Designing an antibody Fv against an AraC family transcriptional regulator

The target, an AraC family transcriptional regulator from an unclassified Sphingobacterium: MRKFGINEYKLKNAFKDIFGDTVFSYIRKQKLKRAKDLLLNSELEIKEIAFLTGFKYWHHFVKVYFVYFHMKPQEVRIHQSC

The starting Fv, numbered sequentially along each chain: VH: QVQLVQSGAEVKKPGSSVKVSCKASGGNFRSFSISWVRQAPGQGLEWMGWIAPIADTPNYAQKFQGRVIITADESSNTAYMELNSLKSEDTAVYYCAKARRRRVRIRGRLSLSYEWIWGQGTMVTVSS VL: DIVLTQTPLSLPVSLGDQASISCRSSQSVDDSDDDDYFHWYLQKPGQSPKLLIYKVSNRASGVPDRFSGSGSGTDFTLKISRVEAEDLGVYFCSQDGYNPFSTFGAGTKLELK

This is the structural model for those sequences.
């Protein structure tokens, strides 16, 4: 039984994909690439980008983005010209 | 600088609909989002939803799901909020707003902050 | 959704008084990596809300140093060390840390006795 809470939010993180190259992993990679494009090419807030790319919680988006790109979305924005 | 100018006040009967416009000038309309917030007389602020023109995808607060339609027209740089099935409780000032990114220094560390740029507000009165 | 509860809802004061307004969040709005989730706004009669304090404790441009913000986790406080006539109005707390949209407290009306 799944529910959103401290342990159930961690259950989402324990939704393991041991194969790495599944359709699910491919879809997540496409979401992250779209997020990076929006990050570089818009004025949207990081929370808005997370929502638009299919992440329900933006703090989870930040962690997943960091794992994949090795840089936080906030860091990308700080070094970007206005 | 981005400026947001809203349509004028409206008086509506219960059961009808209202559509408030929010025209942006300055900046790149496609690249930012527009949010809608209302405030009933003597009450707090209530976020209704937002749209990002670049994604053409609105998002609504749960309370307004099914009654609100938020759209954006890139050709006129105008966002719209339509609220259907009006009730007297919907009497409020309706604001559009855009976040403005600011680079700030907090305890010596460079960080980002966001400030809202607000439209002037549109009074919608719903009375029998 | 996150609920912000402000207390008090009405705060009668005399000019020169110290004022304190509390805001409690139903979930933590701080992140150890980023502290930009919690803000305070002031709305004067007939005006749109204006940013007063951002990221818990940072005064917006032009805000006098008699205003200070503090707090972490779920509990946040705005203090005014000496209330002036221009400080009267409605104060709102706000968070933008967990949802794709902002939430606001119900407001605290700072008014003369």
């Amino acid at each position: 039984m799944r529910k959103f809470g401290i342990n159930e939010y961690k259950l989402k993180n324990a939704f393991k994909d041991i194969f790495g190259d599944t359709v699910f992993s491919y879809i997540r990679k496409q979401k992250l690439k779209r997020a990076k494009d929006l990050l570089l090419n818009s004025e949207l807030e990081i929370k808005e980008i997370a929502f638009l790319t299919g992440f329900k919680y933006w703090h989870h988006f930040v962690k997943v983005y960091f794992v994949y790109f090795h840089m936080k979305p906030q860091e990308v924005r700080i070094h970007q010209s206005c | 600088q981005v400026q947001l100018v809203q349509s004028g006040a409206e008086v509506k009967k219960p059961g009808s609909s209202v559509k408030v416009s929010c025209k942006a000038s300055g900046g790149n309309f496609r690249s930012f989002s527009i949010s809608w917030v209302r405030q009933a007389p003597g009450q707090g602020l209530e976020w209704m939803g937002w749209i990002a023109p670049i994604a053409d995808t609105p998002n609504y607060a749960q309370k307004f799901q099914g009654r609100v339609i938020i759209t954006a027209d890139e050709s006129s740089n105008t966002a719209y909020m339509e609220l259907n099935s009006l009730k007297s409780e919907d009497t409020a000032v309706y604001y559009c707003a855009k976040a403005r990114r600011r680079r700030v220094r907090i305890r010596g560390r460079l960080s980002l902050s966001y400030e809202w740029i607000w439209g002037q507000g549109t009074m919608v009165t719903v009375s029998s | 959704d996150i609920v912000l509860t402000q207390t008090p809802l009405s705060l009668p004061v005399s000019l020169g008084d110290q004022a304190s307004i509390s805001c409690r969040s139903s979930q933590s709005v701080d992140d150890s990596d980023d502290d930009d989730y919690f803000h305070w706004y002031l709305q004067k009669p007939g005006q749109s809300p204006k940013l007063l304090i951002y990221k818990v404790s940072n005064r917006a441009s032009g805000v006098p140093d008699r205003f200070s913000g503090s707090g972490s986790g779920t509990d946040f406080t705005l203090k005014i060390s000496r209330v002036e006539a221009e400080d009267l109005g409605v104060y709102f707390c706000s968070q933008d840390g967990y949802n794709p949209f902002s939430t606001f407290g119900a407001g605290t009306k700072l008014e003369l006795k």

All structures and binding effects here are computed by a model, not measured.

1. Problem: What happens with asparagine in place of heavy-chain Ser33? Solution: Predicted affinity is lower, and the starting design remains the running best. Asparagine keeps serine's hydrogen bond from CDR-H1 to target Glu48 and adds packing against target Leu44 and Glu48. The extra contact does not help, perhaps because space is tight.

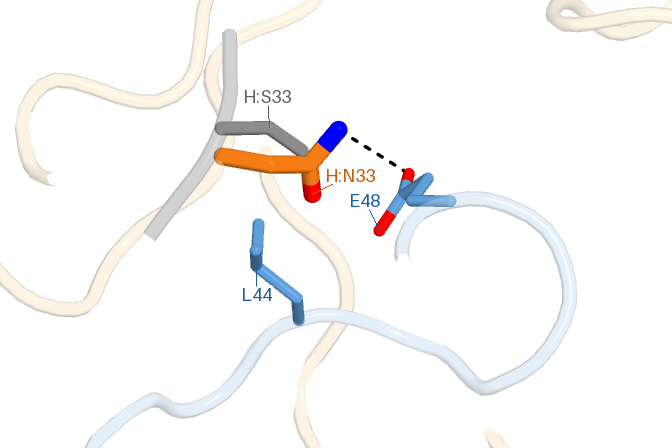
Asparagine (orange) in place of heavy-chain Ser33 (gray), with target Leu44 and Glu48 (blue). These views use one predicted model apiece and draw its polar contacts as dashes; only those that persist from model to model count as bonds in the text.

2. Problem: What does histidine do in place of light-chain Tyr98? Solution: It is predicted to be neutral and is not kept. Tyrosine in CDR-L3 rests against target His59, whereas histidine only grazes target Tyr57, suggesting that the original contact contributes little.

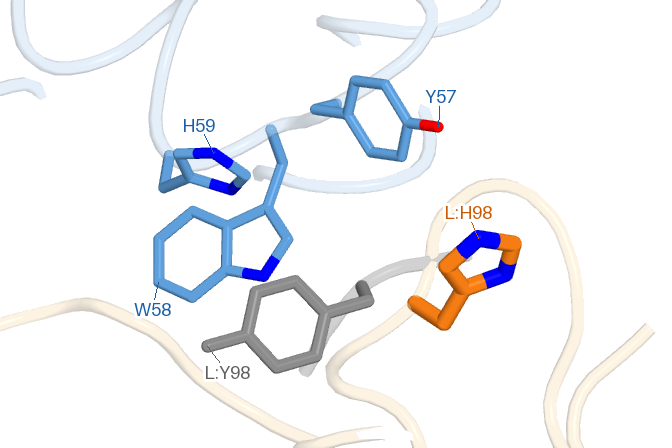
Histidine in place of light-chain Tyr98, with target Tyr57, Trp58 and His59.

3. Problem: How does isoleucine fare in place of heavy-chain Ser33? Solution: It scores far below the running best. The model cannot place this candidate reliably, so its contacts are unknown. Isoleucine's side chain cannot make serine's hydrogen bond to target Glu48, and its branched bulk may also crowd the site.

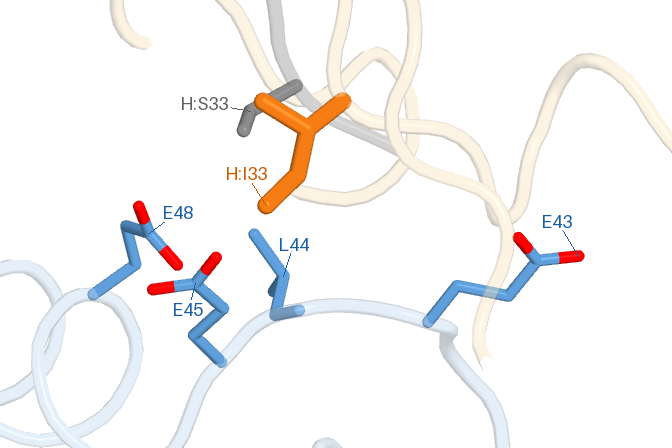
Isoleucine in place of heavy-chain Ser33, with target Glu43, Leu44, Glu45 and Glu48.

4. Problem: What if the heavy chain takes tyrosine in place of Ser31, asparagine in place of both Trp50 and Arg101, and aspartate in place of Tyr114? Solution: The candidate is far less likely to bind, by the model, and has no dependable bound structure. Trp50 had covered target Glu48, Phe51 and Leu52, while Ser31, Arg101 and Tyr114 met target Glu43, Arg77 and Glu45, respectively. Losing tryptophan's broad ring is a plausible cost, but no substitution is isolated.

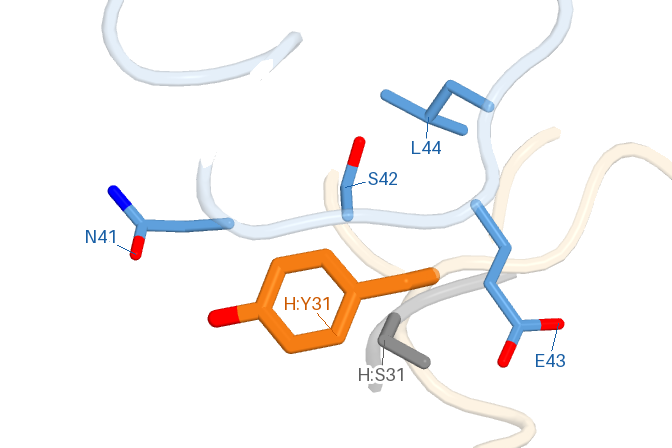
Tyrosine in place of heavy-chain Ser31, with target Asn41, Ser42, Glu43 and Leu44.

5. Problem: What follows from phenylalanine in place of both heavy-chain Arg103 and Tyr114, alanine in place of light-chain Asp36, and leucine in place of light-chain Asn99? Solution: The set is predicted to be deleterious, and its placement on the target is uncertain. Phenylalanine cannot reproduce Arg103's hydrogen bonds to the backbone of target Ile78 and Gln80, though the other substitutions may share responsibility.

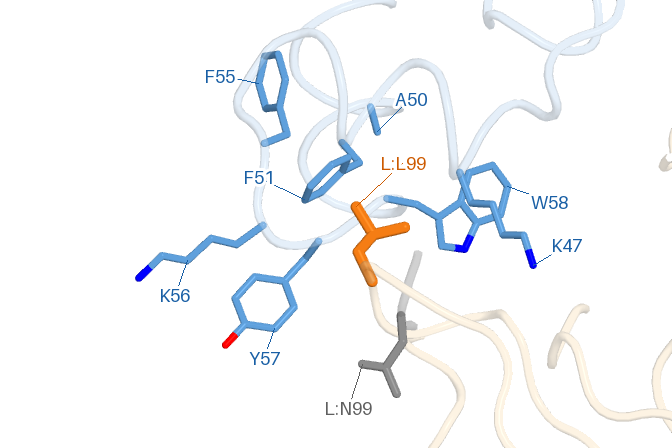
Leucine in place of light-chain Asn99, with target residues including Lys47, Phe51 and Trp58.

6. Problem: How does lysine fare in place of heavy-chain Ser31? Solution: Predicted affinity is higher, making this the running best. Lysine gives up serine's side-chain hydrogen bond to target Glu43, keeps the bond between their backbones, and lies against target Ser42. Its positive charge may suit this acidic loop. The gain comes even though light-chain Tyr98 and Ser102 lose their contacts with target His59 and Lys47.

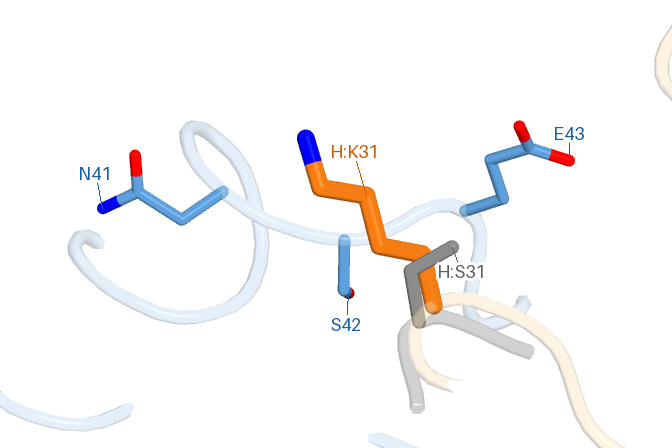
Lysine in place of heavy-chain Ser31, with target Asn41, Ser42 and Glu43.

7. Problem: What if the heavy chain takes serine in place of Lys31, glycine in place of both Ser33 and Ala99, and phenylalanine in place of Trp116? Solution: The candidate scores below the running best, so Lys31 stays. Gly33 loses the hydrogen bond to target Glu48, although heavy-chain Trp50 gains one, and Gly99 scarcely reaches target Glu45. Position 116 has no lasting contact either way. Undoing the favorable lysine could explain the drop, and the glycines may also loosen the fit.

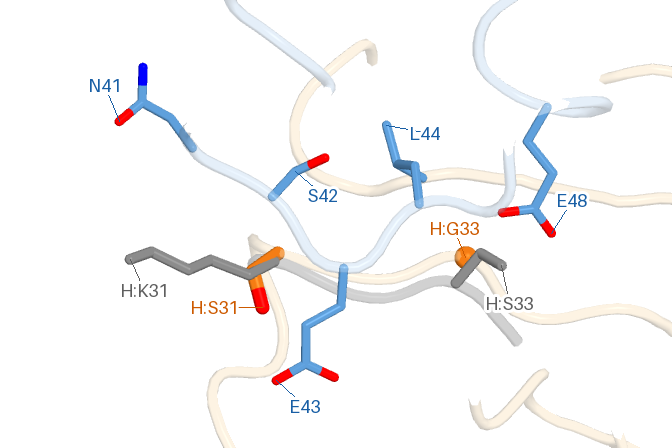
Serine in place of heavy-chain Lys31 and glycine in place of heavy-chain Ser33, with target Ser42, Glu43, Leu44 and Glu48.

8. Problem: What comes of methionine in place of heavy-chain Leu110 and, in the light chain, glutamate in place of Asp34, lysine in place of Tyr98 and leucine in place of Phe101? Solution: Predicted affinity is about unchanged, and the running best stands. Glu34 hydrogen-bonds to target Gln74 and Lys98 leans on target His59, but Met110 loses most of the contact with target Ile78. These effects may cancel, or each may be small.

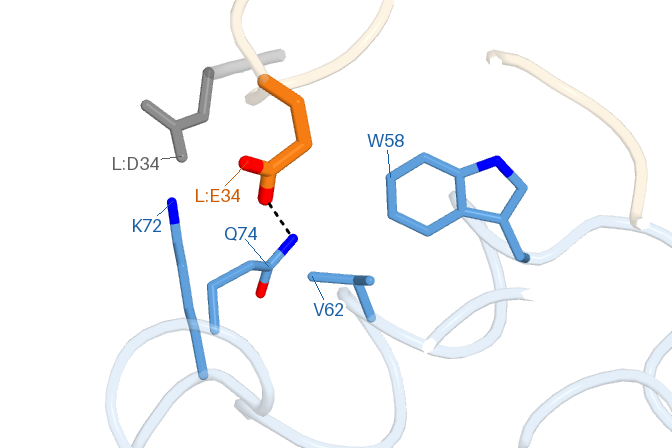
Glutamate in place of light-chain Asp34, with target Trp58, Val62, Lys72 and Gln74.

9. Problem: What does proline do in place of heavy-chain Ala99? Solution: It is predicted to be beneficial and joins Lys31 in the running best. Like alanine, proline sits against target Glu45, but its surroundings shift. Heavy-chain Arg101 leaves the similarly charged target Arg77 for a salt bridge with Glu45, which heavy-chain Tyr114 no longer packs against. Light-chain Tyr37 also gains a hydrogen bond to target Gln74. Proline's restricted backbone may hold CDR-H3 in a shape that pairs charges better.

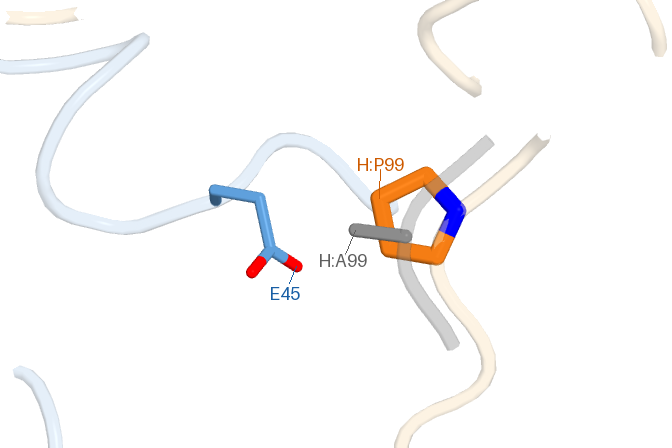
Proline in place of heavy-chain Ala99, with target Glu45.

10. Problem: What happens with leucine in place of Ile54, tyrosine in place of Arg101 and alanine in place of Leu110 in the heavy chain, plus tyrosine in place of light-chain Phe101? Solution: The candidate is less likely to bind, by the model. Heavy-chain Tyr101 meets target Glu45 and Arg77 and hydrogen-bonds to the backbone of target Ile46, but the salt bridge is gone. Ala110 hardly reaches target Ile78. Either loss could matter, while the other two positions keep similar contacts.

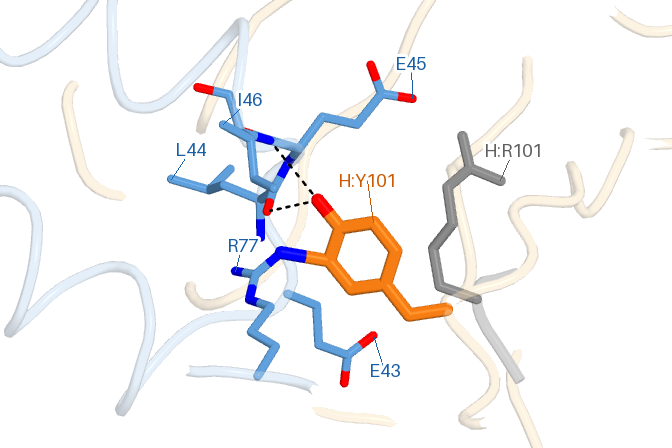
Tyrosine in place of heavy-chain Arg101, with target residues including Glu45, Ile46 and Arg77.

11. Problem: What about lysine in place of Arg101, leucine in place of Ser111 and tyrosine in place of Leu112 in the heavy chain, with serine in place of light-chain Tyr98? Solution: Predicted affinity is lower than for the running best. Lys101 stays positive but loses the salt bridge to target Glu45 and sits near target Arg77, so charge alone may not suffice. Leu111 and Tyr112 both contact target Ile78, while heavy-chain Leu110 slips off it and Ser98 leaves target Tyr57. The individual costs cannot be separated.

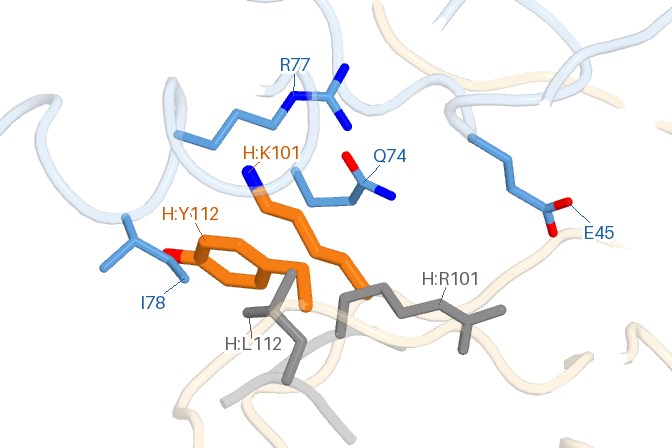
Tyrosine in place of heavy-chain Leu112 and lysine in place of heavy-chain Arg101, with target Glu45, Gln74, Arg77 and Ile78.

12. Problem: What is the effect of tyrosine in place of heavy-chain Arg103? Solution: It is predicted to be strongly deleterious. Arginine hydrogen-bonds to the backbone of target Ile78 and Gln80, whereas tyrosine finds no lasting contact, and heavy-chain Leu112 also loses its packing against Ile78. Arginine's long, positive side chain probably anchors CDR-H3 to the carbonyls exposed where the target helix ends.

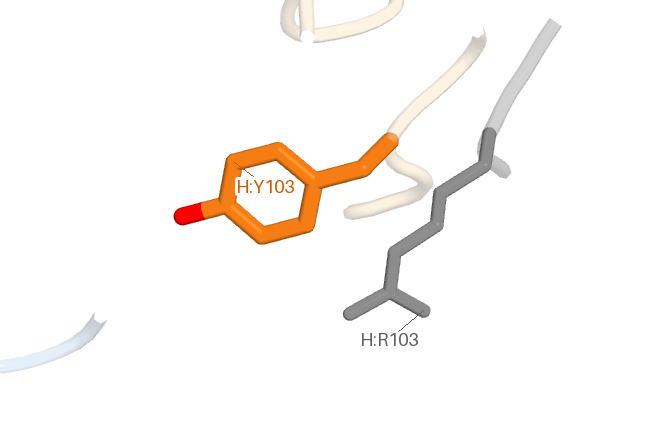
Tyrosine in place of heavy-chain Arg103, with the old binder overlaid on the new pose and no target residue near enough to draw.

13. Problem: What comes of tyrosine in place of heavy-chain Phe32 and, in the light chain, methionine in place of Asp31, asparagine in place of Val56 and glycine in place of Asn99? Solution: The candidate scores above the running best and replaces it. The contacts do not explain why. As before, position 32 only brushes target Glu43 and Leu44, position 99 only brushes target Lys47 and Trp58, and position 56 has no stable contact. Met31 loses a faint contact with target His59.

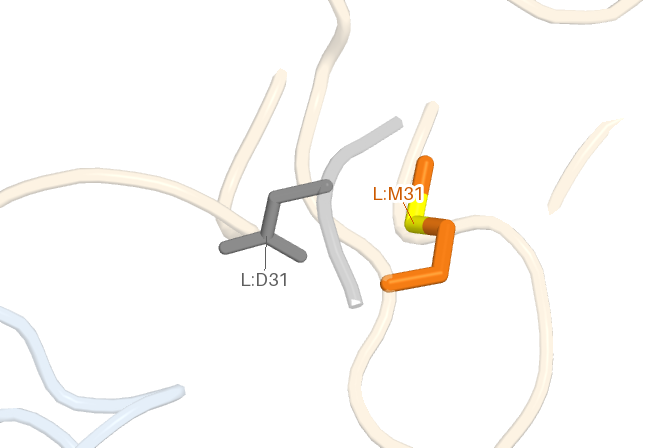
Methionine in place of light-chain Asp31, with the old binder overlaid on the new pose and no target residue near enough to draw.

14. Problem: How does tyrosine fare in place of heavy-chain Ser111? Solution: Predicted affinity is lower, so serine stays. Both side chains merely skim target Ile78. Elsewhere, packing against target Leu44 and Phe51 actually increases, leaving the decline unexplained.

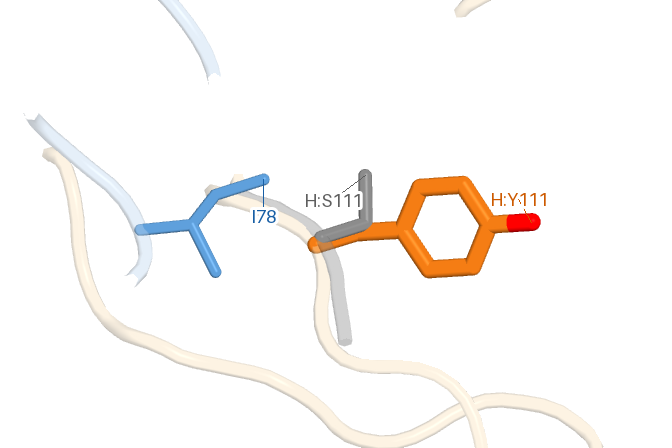
Tyrosine in place of heavy-chain Ser111, with target Ile78.

15. Problem: What does glutamate do in place of light-chain Phe101? Solution: It scores about level with the running best and is not kept. Despite its opposite charge, glutamate forms no salt bridge with target Lys47 and only grazes it, as phenylalanine did. Light-chain Gly97 loses its backbone hydrogen bond to target Trp58 without an evident net cost.

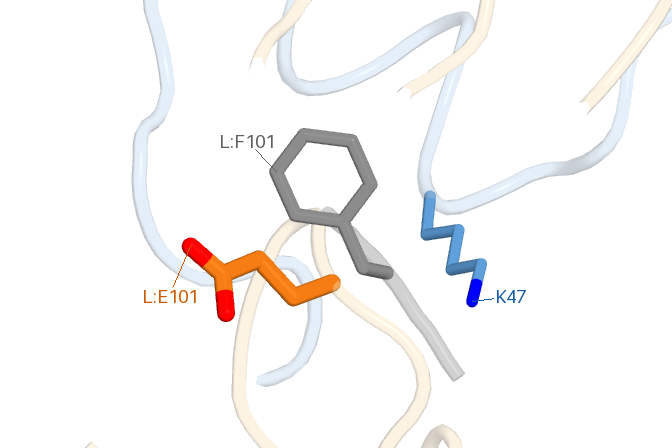
Glutamate in place of light-chain Phe101, with target Lys47.

16. Problem: What follows from phenylalanine in place of heavy-chain Ile54 and, in the light chain, asparagine in place of Asp33, histidine in place of Tyr98 and lysine in place of Ser102? Solution: By the model, this candidate is less likely to bind. Phe54 settles against target Leu38 and Leu44, but His98 gives up packing against target Tyr57 and His59, and Lys102 loses the hydrogen bond to target Lys47. Repulsion between these lysines is one possible cause among several.

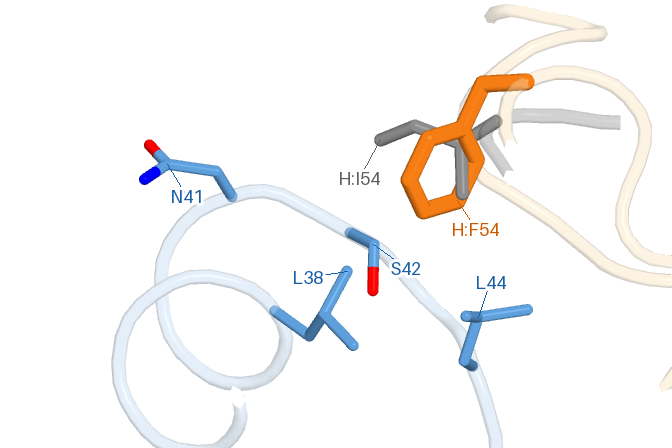
Phenylalanine in place of heavy-chain Ile54, with target Leu38, Asn41, Ser42 and Leu44.

17. Problem: What happens with isoleucine in place of heavy-chain Ala52? Solution: The substitution is predicted to be deleterious and is dropped. Alanine in CDR-H2 rests on target Leu44. Isoleucine also reaches target Glu48 and Leu52, but heavy-chain Trp50 loses its packing against Leu52, suggesting that the added bulk displaces a useful neighbor.

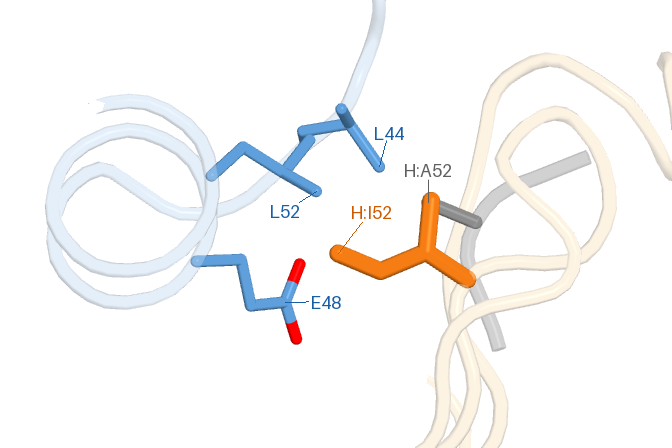
Isoleucine in place of heavy-chain Ala52, with target Leu44, Glu48 and Leu52.

The overall best design is candidate 13: VH: QVQLVQSGAEVKKPGSSVKVSCKASGGNFRKYSISWVRQAPGQGLEWMGWIAPIADTPNYAQKFQGRVIITADESSNTAYMELNSLKSEDTAVYYCAKPRRRRVRIRGRLSLSYEWIWGQGTMVTVSS VL: DIVLTQTPLSLPVSLGDQASISCRSSQSVDMSDDDDYFHWYLQKPGQSPKLLIYKNSNRASGVPDRFSGSGSGTDFTLKISRVEAEDLGVYFCSQDGYGPFSTFGAGTKLELK

It carries heavy-chain Lys31, Tyr32 and Pro99 with light-chain Met31, Asn56 and Gly99. Its predicted affinity is far higher than that of the starting design, and the model is moderately confident in its interface.

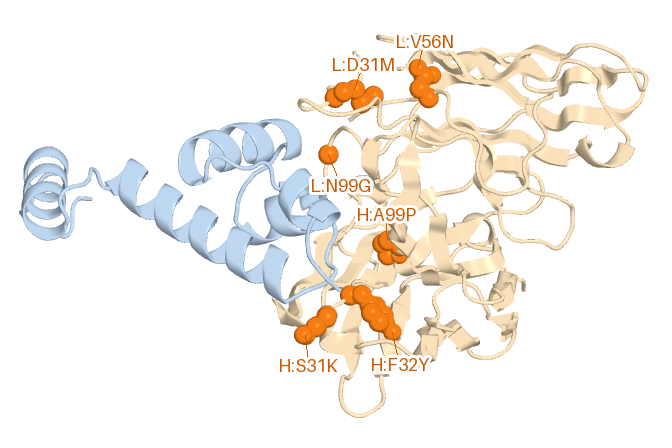
The whole final complex, with the target pale blue, the binder pale orange and the side chains that differ from the start as orange spheres.

Against this target, the predictions favor positive heavy-chain residues around the acidic loop: Lys31 beside target Ser42 and Glu43, Lys98 paired with Glu43, and Arg101 paired with target Glu45, apparently helped by proline at position 99. They also favor keeping heavy-chain Arg103 to bond with the target backbone around Ile78 and Gln80, with heavy-chain Leu110 and Leu112 supplying hydrophobic contact to Ile78.

The target patch of Leu44, Glu48, Phe51 and Leu52 appears to suit the large aromatic heavy-chain Trp50 with small neighbors, a hydrogen-bonding Ser33 and a compact Ala52. On the light chain, acidic Asp96 and polar Ser102 engage target Lys47, while Tyr37 and the CDR-L3 backbone meet target Trp58. Light-chain positions 98 and 101 tolerate the single substitutions tried.

The predictions argue against extra bulk at heavy-chain positions 33, 52 and 111, and against an aromatic ring at heavy-chain 103. Less certainly, since the evidence comes from combined substitutions, they also disfavor replacing heavy-chain Trp50 or Arg101.